The target was an anti-sigma factor antagonist from Ignavibacteriota.

Target sequence: MNFETKHLDDFTIFQLKEKKLDANISGLVKAEVTLLVKGEGDTNLIIDLNDVEACDSSGLSALLVANRLINAVGGKLAIITSSEKILSLIRITQLHRVLFICADVDAAIKEFNNP

Starting nanobody, numbered sequentially along its chain: EVQLVESGGGLVQPGGSLTLSCAASGFTFDVLLMAWYRQAPGKKRELVAGIIGERDPFYMDSVKGRFTISRDNAKNSVYLQMNSLRAEDTAVYYCATVRLRGDTIEQVWGQGTLVTVSS

Predicted structure:
């Protein structure tokens, strides 16, 4: 699984460098987020999916697990994507009411600062 | 062809409990997101809770702590345990699933079950 992690003062950016977030990698994404939450001390997380073109139900499971893990430590998760396939899946399921989806890092930081 | 049948709705007093069931047929298990939606009179259908696989539940803030979703793979069924019911929980509750057919996203709905919370 290709990814990069950037640790900043108040949050971490996890950038997935795969074309699809699907059953082939969703378990690895869950594991990596678990390590970030356990080991890093940061409570806010950005999952950057801008390189990701498509997501299936296993990929959605990984995002929901990440959201649960971050919320359990009092943090917020922001998901960055411009993929029409991913956005359509989130909208038809109404998962945007559970997951915070945004266009860029600045929008994510605004959400992290919202009490 | 996936078909969803809800049951367990009824009339209940505020503070009471109900369990909704959703039986799925004609499916390939382990691929689908299964979720509960509700529609109150005069309002849009809204997400309530969902589950991916056996262990990945999620809930809207309005029901978190009061509702519990679970899945029984042997029975191809999803359950919504509703506790501490309030008048605002009155709605028709729909079970839904999402399928991916190639690049097309398909959502499949049940016919709904009515829950009325009234003193």
């Amino acid at each position: 699984m290709n990814f990069e992690t950037k640790h900043l003062d108040d949050f971490t950016i996890f950038q997935l460098k795969e074309k699809k977030l699907d059953a082939n990698i969703s378990g690895l994404v869950k594991a990596e987020v678990t390590l970030l939450v356990k080991g890093e001390g940061d409570t806010n997380l950005i999952i950057d999916l801008n390189d990701v073109e498509a997501c299936d139900s296993s990929g959605l499971s990984a995002l929901l697990v990440a959201n649960r893990l971050i919320n359990a430590v009092g943090g917020k998760l922001a998901i960055i994507t411009s993929s029409e396939k991913i956005l359509s899946l989130i909208r038809i399921t109404q998962l945007h009411r559970v997951l915070f989806i945004c266009a860029d890092v600045d929008a994510a930081i605004k959400e992290f600062n919202n009490p | 062809e996936v078909q969803l049948v809800e049951s367990g709705g009824g009339l209940v007093q505020p503070g009471g409990s109900l369990t909704l069931s959703c039986a799925a047929s004609g499916f390939t298990f382990d691929v689908l997101l299964m979720a509960w939606y509700r529609q109150a009179p005069g309002k849009k259908r809204e997400l309530v809770a969902g589950i991916i696989g056996e262990r990945d539940p999620f809930y809207m803030d309005s029901v978190k702590g009061r509702f519990t979703i679970s899945r029984d793979n042997a029975k191809n069924s999803v359950y919504l345990q509703m506790n501490s019911l309030r008048a605002e929980d009155t709605a028709v509750y729909y079970c839904a699933t999402v399928r991916l057919r190639g690049d097309t996203i398909e959502q499949v709905w049940g016919q709904g079950t009515l829950v009325t919370v009234s003193s």

All structures and binding outcomes described here were predicted computationally, and none was measured.

The first trial changed leucine 100 to lysine and glutamine 107 to histidine, both in the binder's CDR3. Leu100 had only grazed target Cys55, whereas Gln107 had rested against target Ile92 and hydrogen-bonded to its backbone. The variant ranked worse than the starting design. It could not be placed reliably on the target, and although Gln107 had more to lose, neither mutation could be singled out.

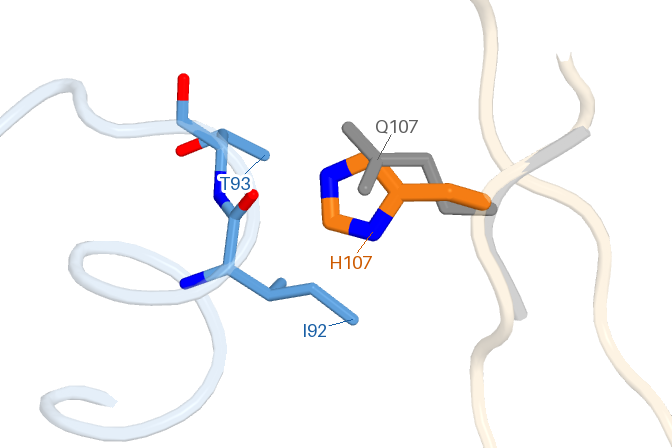
Glutamine 107 to histidine, with the variant laid onto the earlier pose, showing the old side chain in gray, the new one in orange and target Ile92 and Thr93 in blue. Here and below, any dashes link polar atoms that lie close in one sampled model; the text goes by what most predictions agree on, which may be fewer bonds.

Again from the starting design, the second trial changed aspartate 56 to serine in CDR2 and isoleucine 105 to alanine in CDR3. Binder Asp56 had formed a hydrogen bond with target Ser61 and a salt bridge with Arg68, while Ile105 had lain against target Ser88, Leu89 and Ile92. The ranking hardly moved, and the pair was not kept. Ser56 only brushed target Val65 and Arg68, Ala105 retained Leu89, and binder Leu33 lost its contact with target Thr93. The lost interactions were apparently dispensable in this setting.

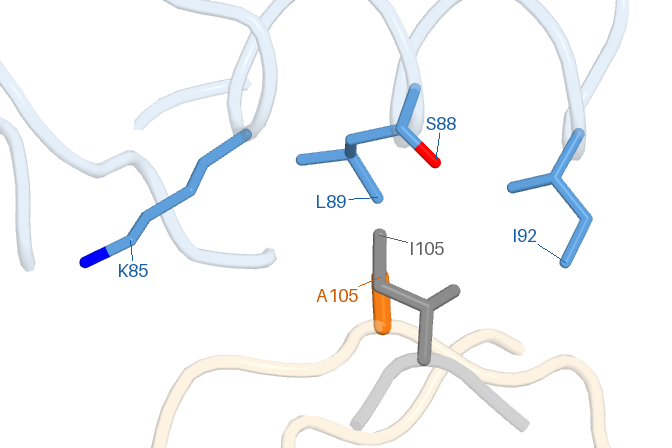
Isoleucine 105 to alanine, beside target Lys85, Ser88, Leu89 and Ile92.

The third trial changed phenylalanine 58 to glutamine and tyrosine 59 to tryptophan in CDR2. Phe58 had sat on a hydrophobic patch of target Leu64, Leu95 and Val98, while Tyr59 had no consistent partner. Together the mutations were predicted to weaken binding relative to the start. No dependable complex emerged, plausibly because a polar amide was a poor substitute for the ring on that patch, though the tryptophan may have contributed.

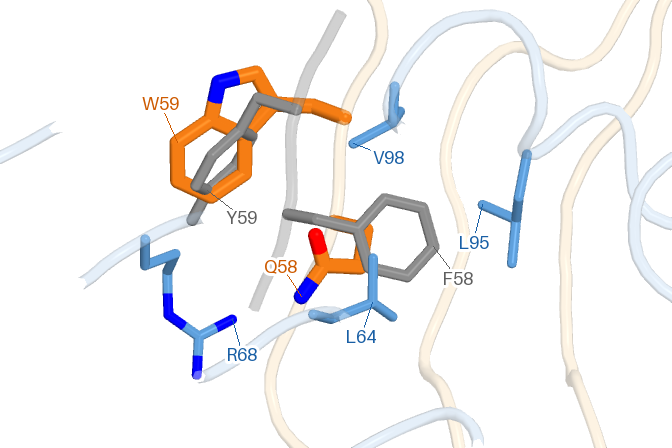
Phenylalanine 58 to glutamine and tyrosine 59 to tryptophan, with target Leu64, Arg68, Leu95 and Val98.

At the same patch, phenylalanine 58 to tryptophan was next combined with valine 98 to tyrosine in CDR3, where the valine had touched target Thr93. This design ranked below the start, and its position on the target was uncertain. Both replacements were larger, so crowding at either site was a possible cause.

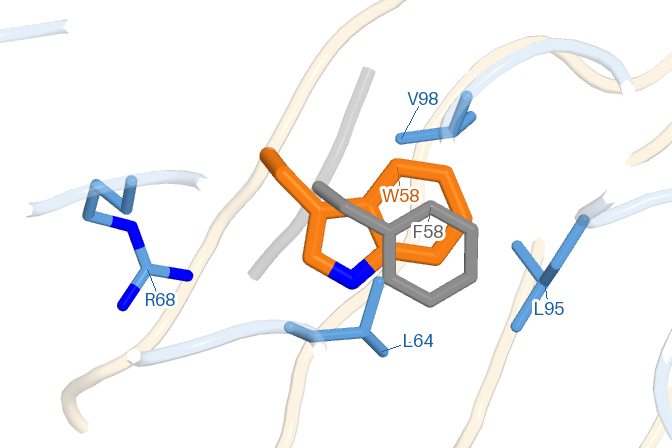
Phenylalanine 58 to tryptophan, near target Leu64, Arg68, Leu95 and Val98.

The fifth trial changed the binder's aspartate 56 to isoleucine and phenylalanine 58 to threonine, replacing the partner of target Ser61 and Arg68 along with the ring on the hydrophobic patch. Predicted binding was weaker than for the starting design, with no well-defined binding mode. Since serine had been tolerated at position 56, suspicion fell more on the loss of Phe58.

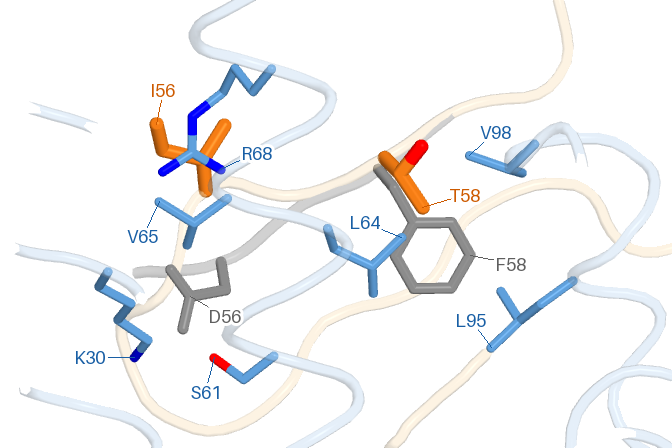
Phenylalanine 58 to threonine and aspartate 56 to isoleucine, superimposed on the earlier pose near target Ser61, Leu64, Arg68, Leu95 and Val98.

In CDR1, leucine 33 to isoleucine altered a residue that had leaned on target Thr93. This single mutation ranked worse than the start and left the complex poorly defined. The two side chains share their size and hydrophobicity, which suggested that branching closer to the backbone suited the site less well.

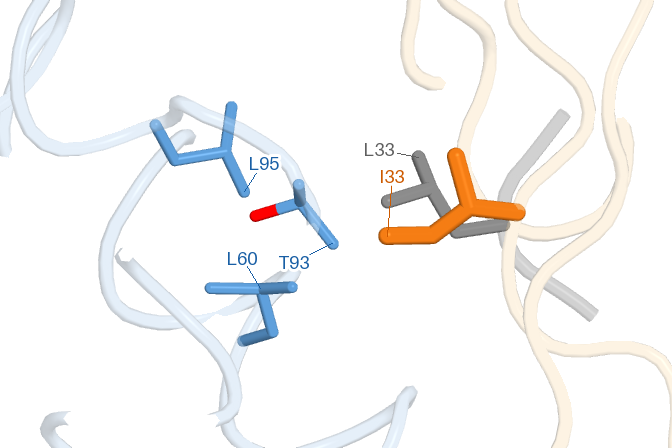
Leucine 33 to isoleucine, with target Leu60, Thr93 and Leu95.

The seventh trial changed the neighbouring leucine 32 to methionine, at a position in faint contact with target Ser57. It was predicted to weaken binding, so the starting design remained the best so far. No reliable placement was obtained, and the faint original contact did little to explain the result.

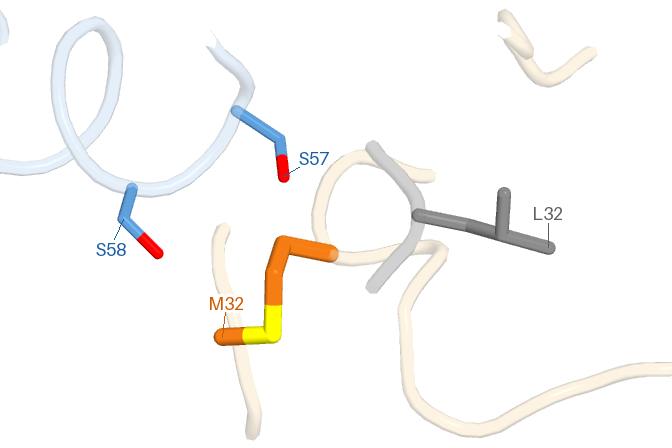
Leucine 32 to methionine, overlaid on the earlier pose beside target Ser57 and Ser58.

Tyrosine 59 to isoleucine then replaced a CDR2 residue that had made no lasting contact with the target. The variant ranked about level with the start and was not carried forward. Ile59 likewise found no partner, although binder Asp103 gained packing against target Lys85. This tolerance hinted that position 58 had mattered more than 59 in the third trial.

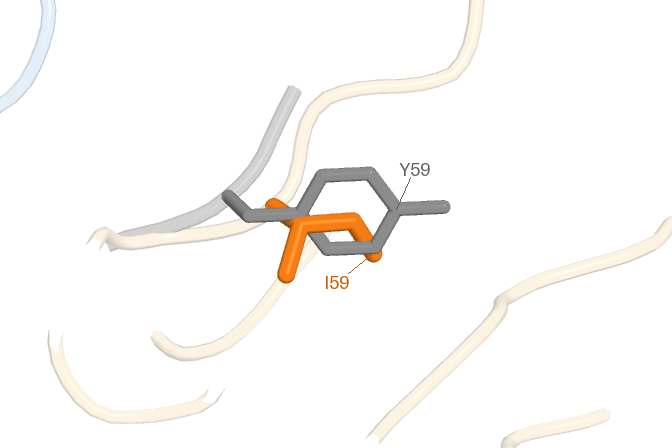
Tyrosine 59 to isoleucine, with no target residue near enough to be drawn.

The ninth trial changed isoleucine 52 to valine in CDR2, where the isoleucine had met the helical target residues Leu60, Ser61 and Leu64. The mutation was predicted to strengthen binding, and this became the best design so far. Val52 stayed against Ser61 and Leu64 but no longer reached Leu60. Being one carbon smaller, it may have let the loop settle more comfortably against the helix.

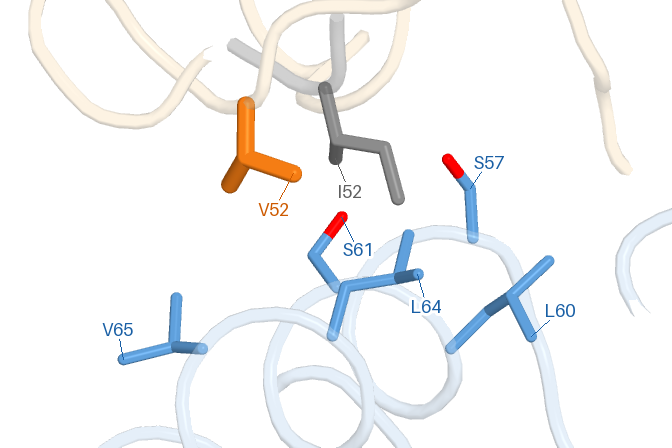
Isoleucine 52 to valine, facing target Ser57, Leu60, Ser61, Leu64 and Val65.

With Val52 retained, the next mutation was glutamine 107 to glutamate. In this design the glutamine had packed against target Ile92 and Thr93. The variant ranked far worse, and no convincing complex was modelled. Glutamate has nearly the same shape but is charged and lacks the amide's hydrogen-bond donor, so it probably sat poorly beside the nonpolar side chain and backbone carbonyl of Ile92.

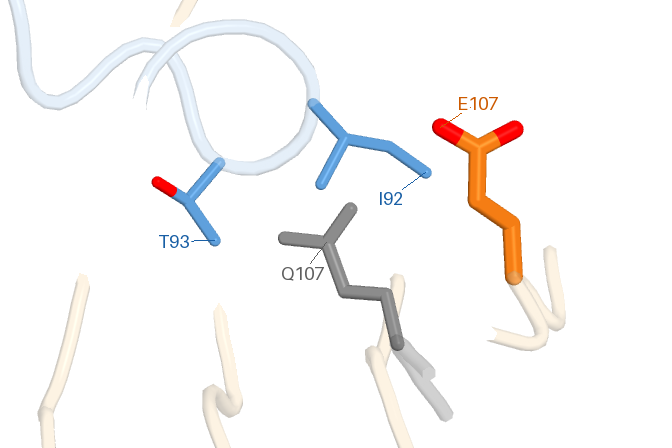
Glutamine 107 to glutamate, next to target Ile92 and Thr93.

The eleventh trial paired leucine 33 to tryptophan with glutamine 107 to asparagine. In the Val52 design, Leu33 had touched target Leu64, and Gln107 had adjoined Ile92 and Thr93. Binding was predicted to weaken greatly, and the binder's orientation was unresolved. The indole may have been too bulky or the asparagine too short, but these effects could not be separated.

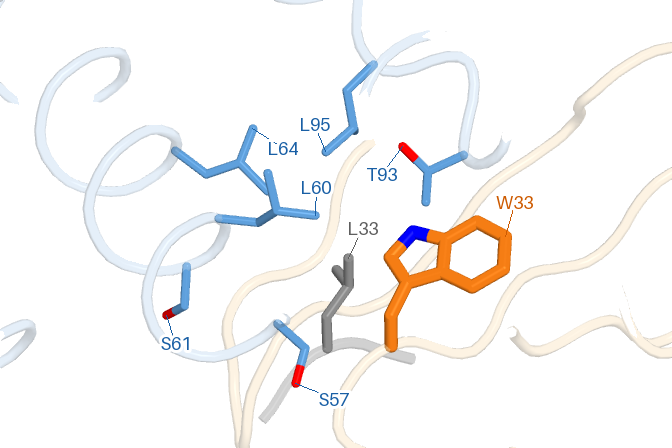
Leucine 33 to tryptophan, among target Ser57, Leu60, Ser61, Leu64, Thr93 and Leu95.

The twelfth trial changed glutamate 54 to aspartate and proline 57 to threonine in CDR2. Glu54 had lacked a stable target contact, and Pro57 had only skimmed target Arg68. The pair ranked better than the Val52 design, and both mutations were carried forward. Asp54 still had no regular partner, but Thr57 hydrogen-bonded to Arg68 through its backbone. Removing the proline ring may have freed the main chain to make this bond, although neither mutation was tested alone.

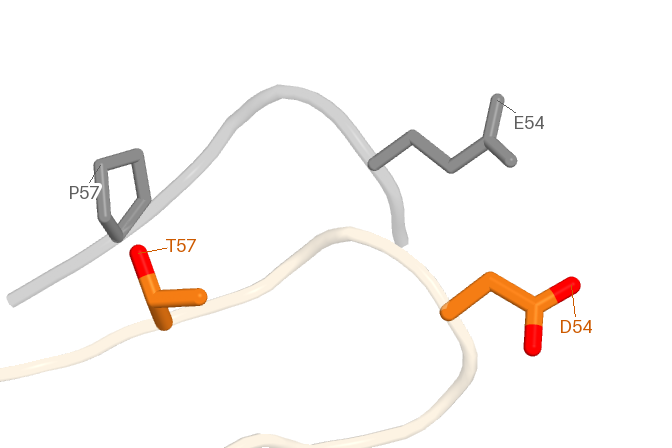
Proline 57 to threonine and glutamate 54 to aspartate, with no target residue within drawing distance.

On this new background, the binder's aspartate 56 to tryptophan was combined with phenylalanine 58 to glutamate. The aspartate had touched and hydrogen-bonded to target Ser61, and Phe58 had still covered Leu64, Leu95 and Val98. The result ranked far below the best design so far and had no trustworthy pose. A carboxylate on a hydrophobic patch was a likely liability, perhaps compounded by the bulk at position 56.

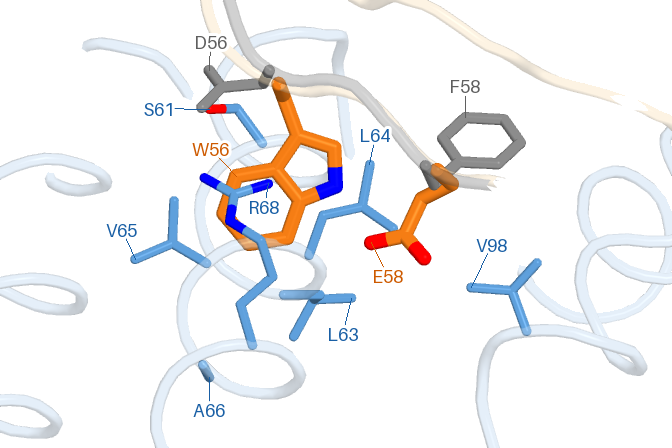
Phenylalanine 58 to glutamate and aspartate 56 to tryptophan, laid onto the earlier pose near target Ser61, Leu64, Val65, Arg68 and Val98.

Phenylalanine 58 to tyrosine, made alone, added just a hydroxyl to the ring lying on target Leu64, Leu95 and Val98. It was predicted to weaken binding sharply, and the binder could no longer be positioned with confidence. Together with the earlier substitutions, this suggested a snug, nonpolar site with little tolerance for added size or polarity, where aromatic character alone was not enough.

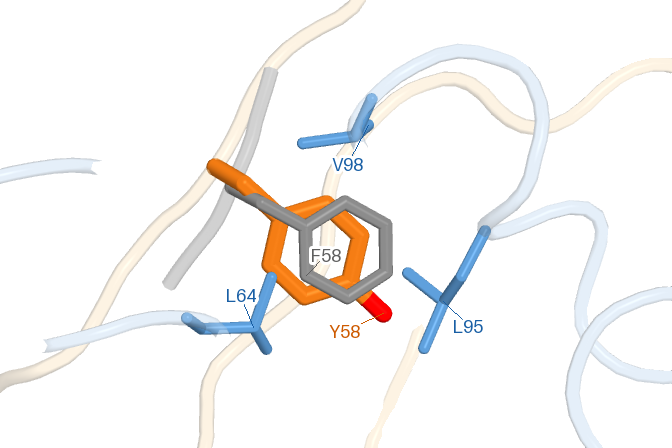
Phenylalanine 58 to tyrosine, with target Leu64, Leu95 and Val98.

The fifteenth trial changed leucine 33 to tyrosine and aspartate 103 to asparagine. Leu33 had by then made only glancing contact with target Leu60, Thr93 and Leu95, while Asp103 in CDR3 had packed and formed a salt bridge with target Lys85. The variant ranked far worse than the best design so far. Tyr33 pressed against Leu60, Leu64 and Leu95, and Asn103 made a backbone hydrogen bond to Lys85 in place of the salt bridge. Meanwhile binder Leu32, Leu47 and Val52 lost their respective contacts with target Leu89, Leu95 and Ser57. The larger ring may have gained its packing at the expense of other residues, and the lost charge pair may also have been costly.

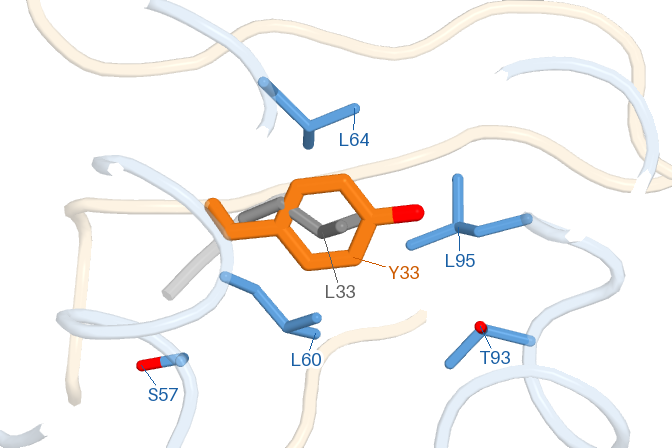
Leucine 33 to tyrosine, with the old binder laid onto the new pose beside target Ser57, Leu60, Leu64, Thr93 and Leu95.

Next came leucine 32 to isoleucine together with leucine 100 to tyrosine. Leu32 had rested on target Asp56, Ser57 and Leu89, whereas Leu100 had scarcely reached target Cys55. These mutations were predicted to strengthen binding, and they joined Val52, Asp54 and Thr57 in the best design so far. Ile32 kept Ser57 and Leu89, while Tyr100 hydrogen-bonded to the backbone of Cys55 and lay against target Lys85. Binder Leu33 also gained packing with target Thr93, as Leu47 lost it with Leu95. Tyrosine plausibly helped by offering a hydroxyl to the target loop and a ring to the lysine's aliphatic stem, but its contribution was not isolated from that of Ile32.

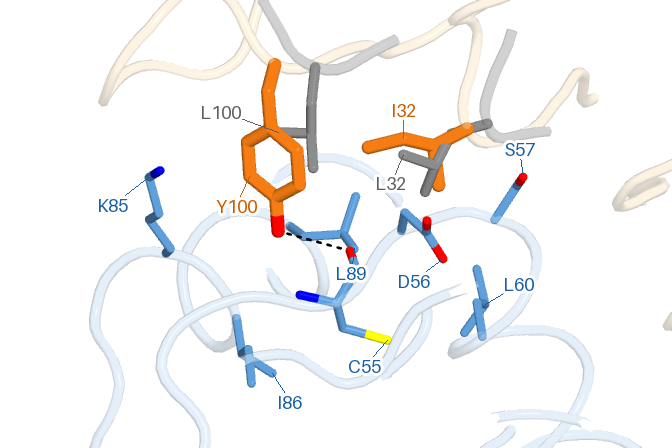
Leucine 32 to isoleucine and leucine 100 to tyrosine, near target Cys55, Asp56, Ser57, Lys85 and Leu89.

The seventeenth trial changed glycine 102 to tryptophan in CDR3, where the glycine backbone had hydrogen-bonded to target Lys85. It ranked worse and was set aside. Trp102 lost that bond and made no persistent contact of its own. Glycine can adopt backbone angles unfavourable to other residues, and the loop may have needed this freedom to reach the lysine.

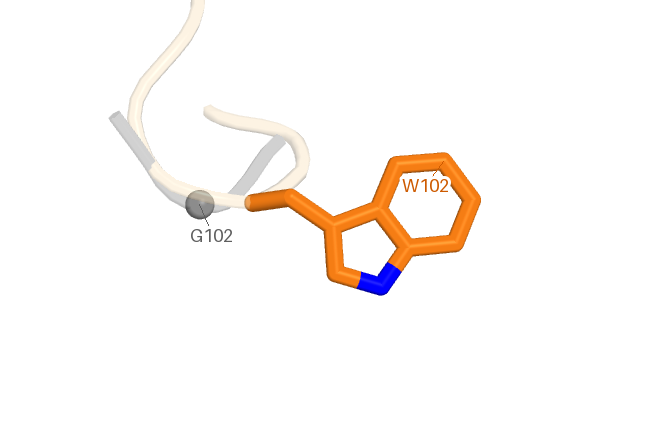
Glycine 102 to tryptophan, with no target residue close enough to appear.

Glycine 102 to tryptophan was then paired with isoleucine 105 to methionine, altering both that partner of Lys85 and the side chain spanning target Ser88, Leu89 and Ile92. Predicted binding fell far below that of the best design so far. Trp102 again lacked a steady partner, Met105 touched target Asp56 and Leu89, and Tyr100 lost its hydrogen bond to target Cys55. Because the decline exceeded that for tryptophan alone, methionine seemed to add to the damage in this combination, perhaps by shifting CDR3.

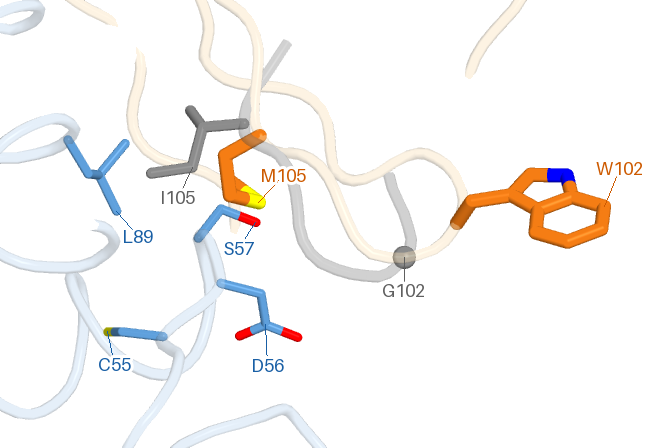
Isoleucine 105 to methionine and glycine 102 to tryptophan, with the old binder superimposed on the new pose near target Cys55, Asp56, Ser57 and Leu89.

The nineteenth trial changed valine 52 to isoleucine and tyrosine 100 to arginine. Val52 had nestled against target Ser57, Leu60, Ser61 and Leu64, and Tyr100 had bridged Cys55 and Lys85. The variant ranked far worse than the best design so far, with no credible arrangement on the target. It undid a mutation favoured on its own and removed the tyrosine's ring and hydroxyl, so both changes may have contributed.

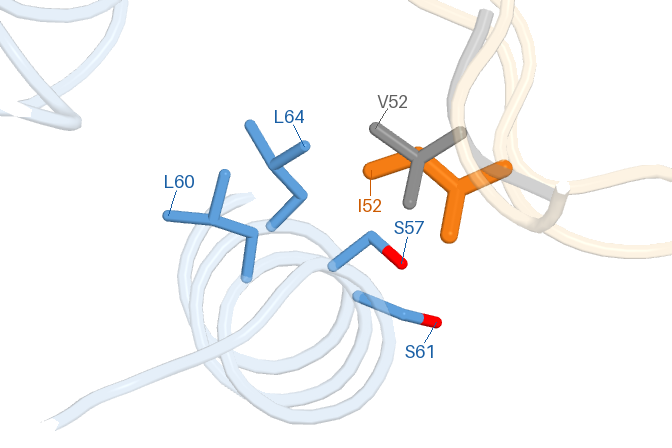
Valine 52 to isoleucine, opposite target Ser57, Leu60, Ser61 and Leu64.

The best design overall was therefore that of the sixteenth trial, carrying Ile32, Val52, Asp54, Thr57 and Tyr100. It ranked far better than the start, and its interface was predicted with confidence.

Final sequence: EVQLVESGGGLVQPGGSLTLSCAASGFTFDVILMAWYRQAPGKKRELVAGIVGDRDTFYMDSVKGRFTISRDNAKNSVYLQMNSLRAEDTAVYYCATVRYRGDTIEQVWGQGTLVTVSS

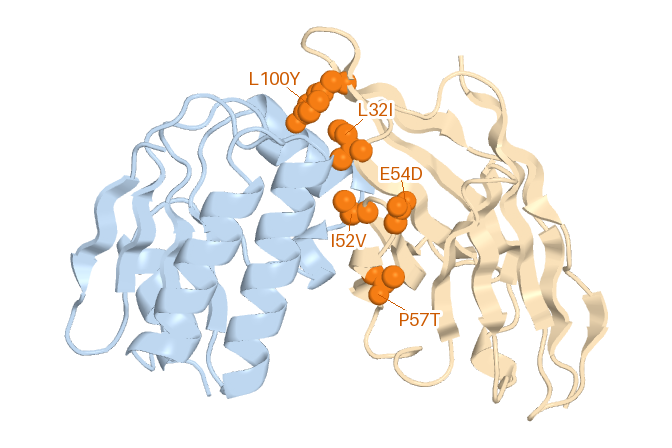
The whole final complex, with the target in pale blue, the binder in pale orange and the side chains that differ from the start as orange spheres.

Taken together, the predictions favoured closely fitted hydrophobic side chains against the target's helices. These were phenylalanine at binder position 58 for target Leu64, Leu95 and Val98, a small valine at 52 for the face from Ser57 to Leu64, and leucine at 33 beside Thr93. Binder Ile32 and Ile105 covered the surface around target Leu89, although alanine at 105 was tolerated in one early pairing.

The favoured polar contacts were a neutral glutamine at 107 for the backbone of target Ile92, and Tyr100, Gly102 and Asp103 around target Lys85, with the tyrosine also reaching Cys55. The backbone of binder Thr57 engaged target Arg68, though Thr57, like Tyr100 and Ile32, was supported only as part of a pair. The framework contributed as well, with Tyr37, Arg45 and Leu47 meeting target Thr93 and Gln94, and Glu46 and Met60 meeting Arg97, but these positions were never varied.

The predictions argued most directly against a hydroxyl on the ring at 58, a negative charge at 107, isoleucine at 33, methionine at 32 and tryptophan in place of Gly102. Paired mutations further cautioned against large aromatics at 33 and polar or bulkier residues at 58. In these models, the target favoured side chains that matched the shape and polarity of each site over those that simply added bulk.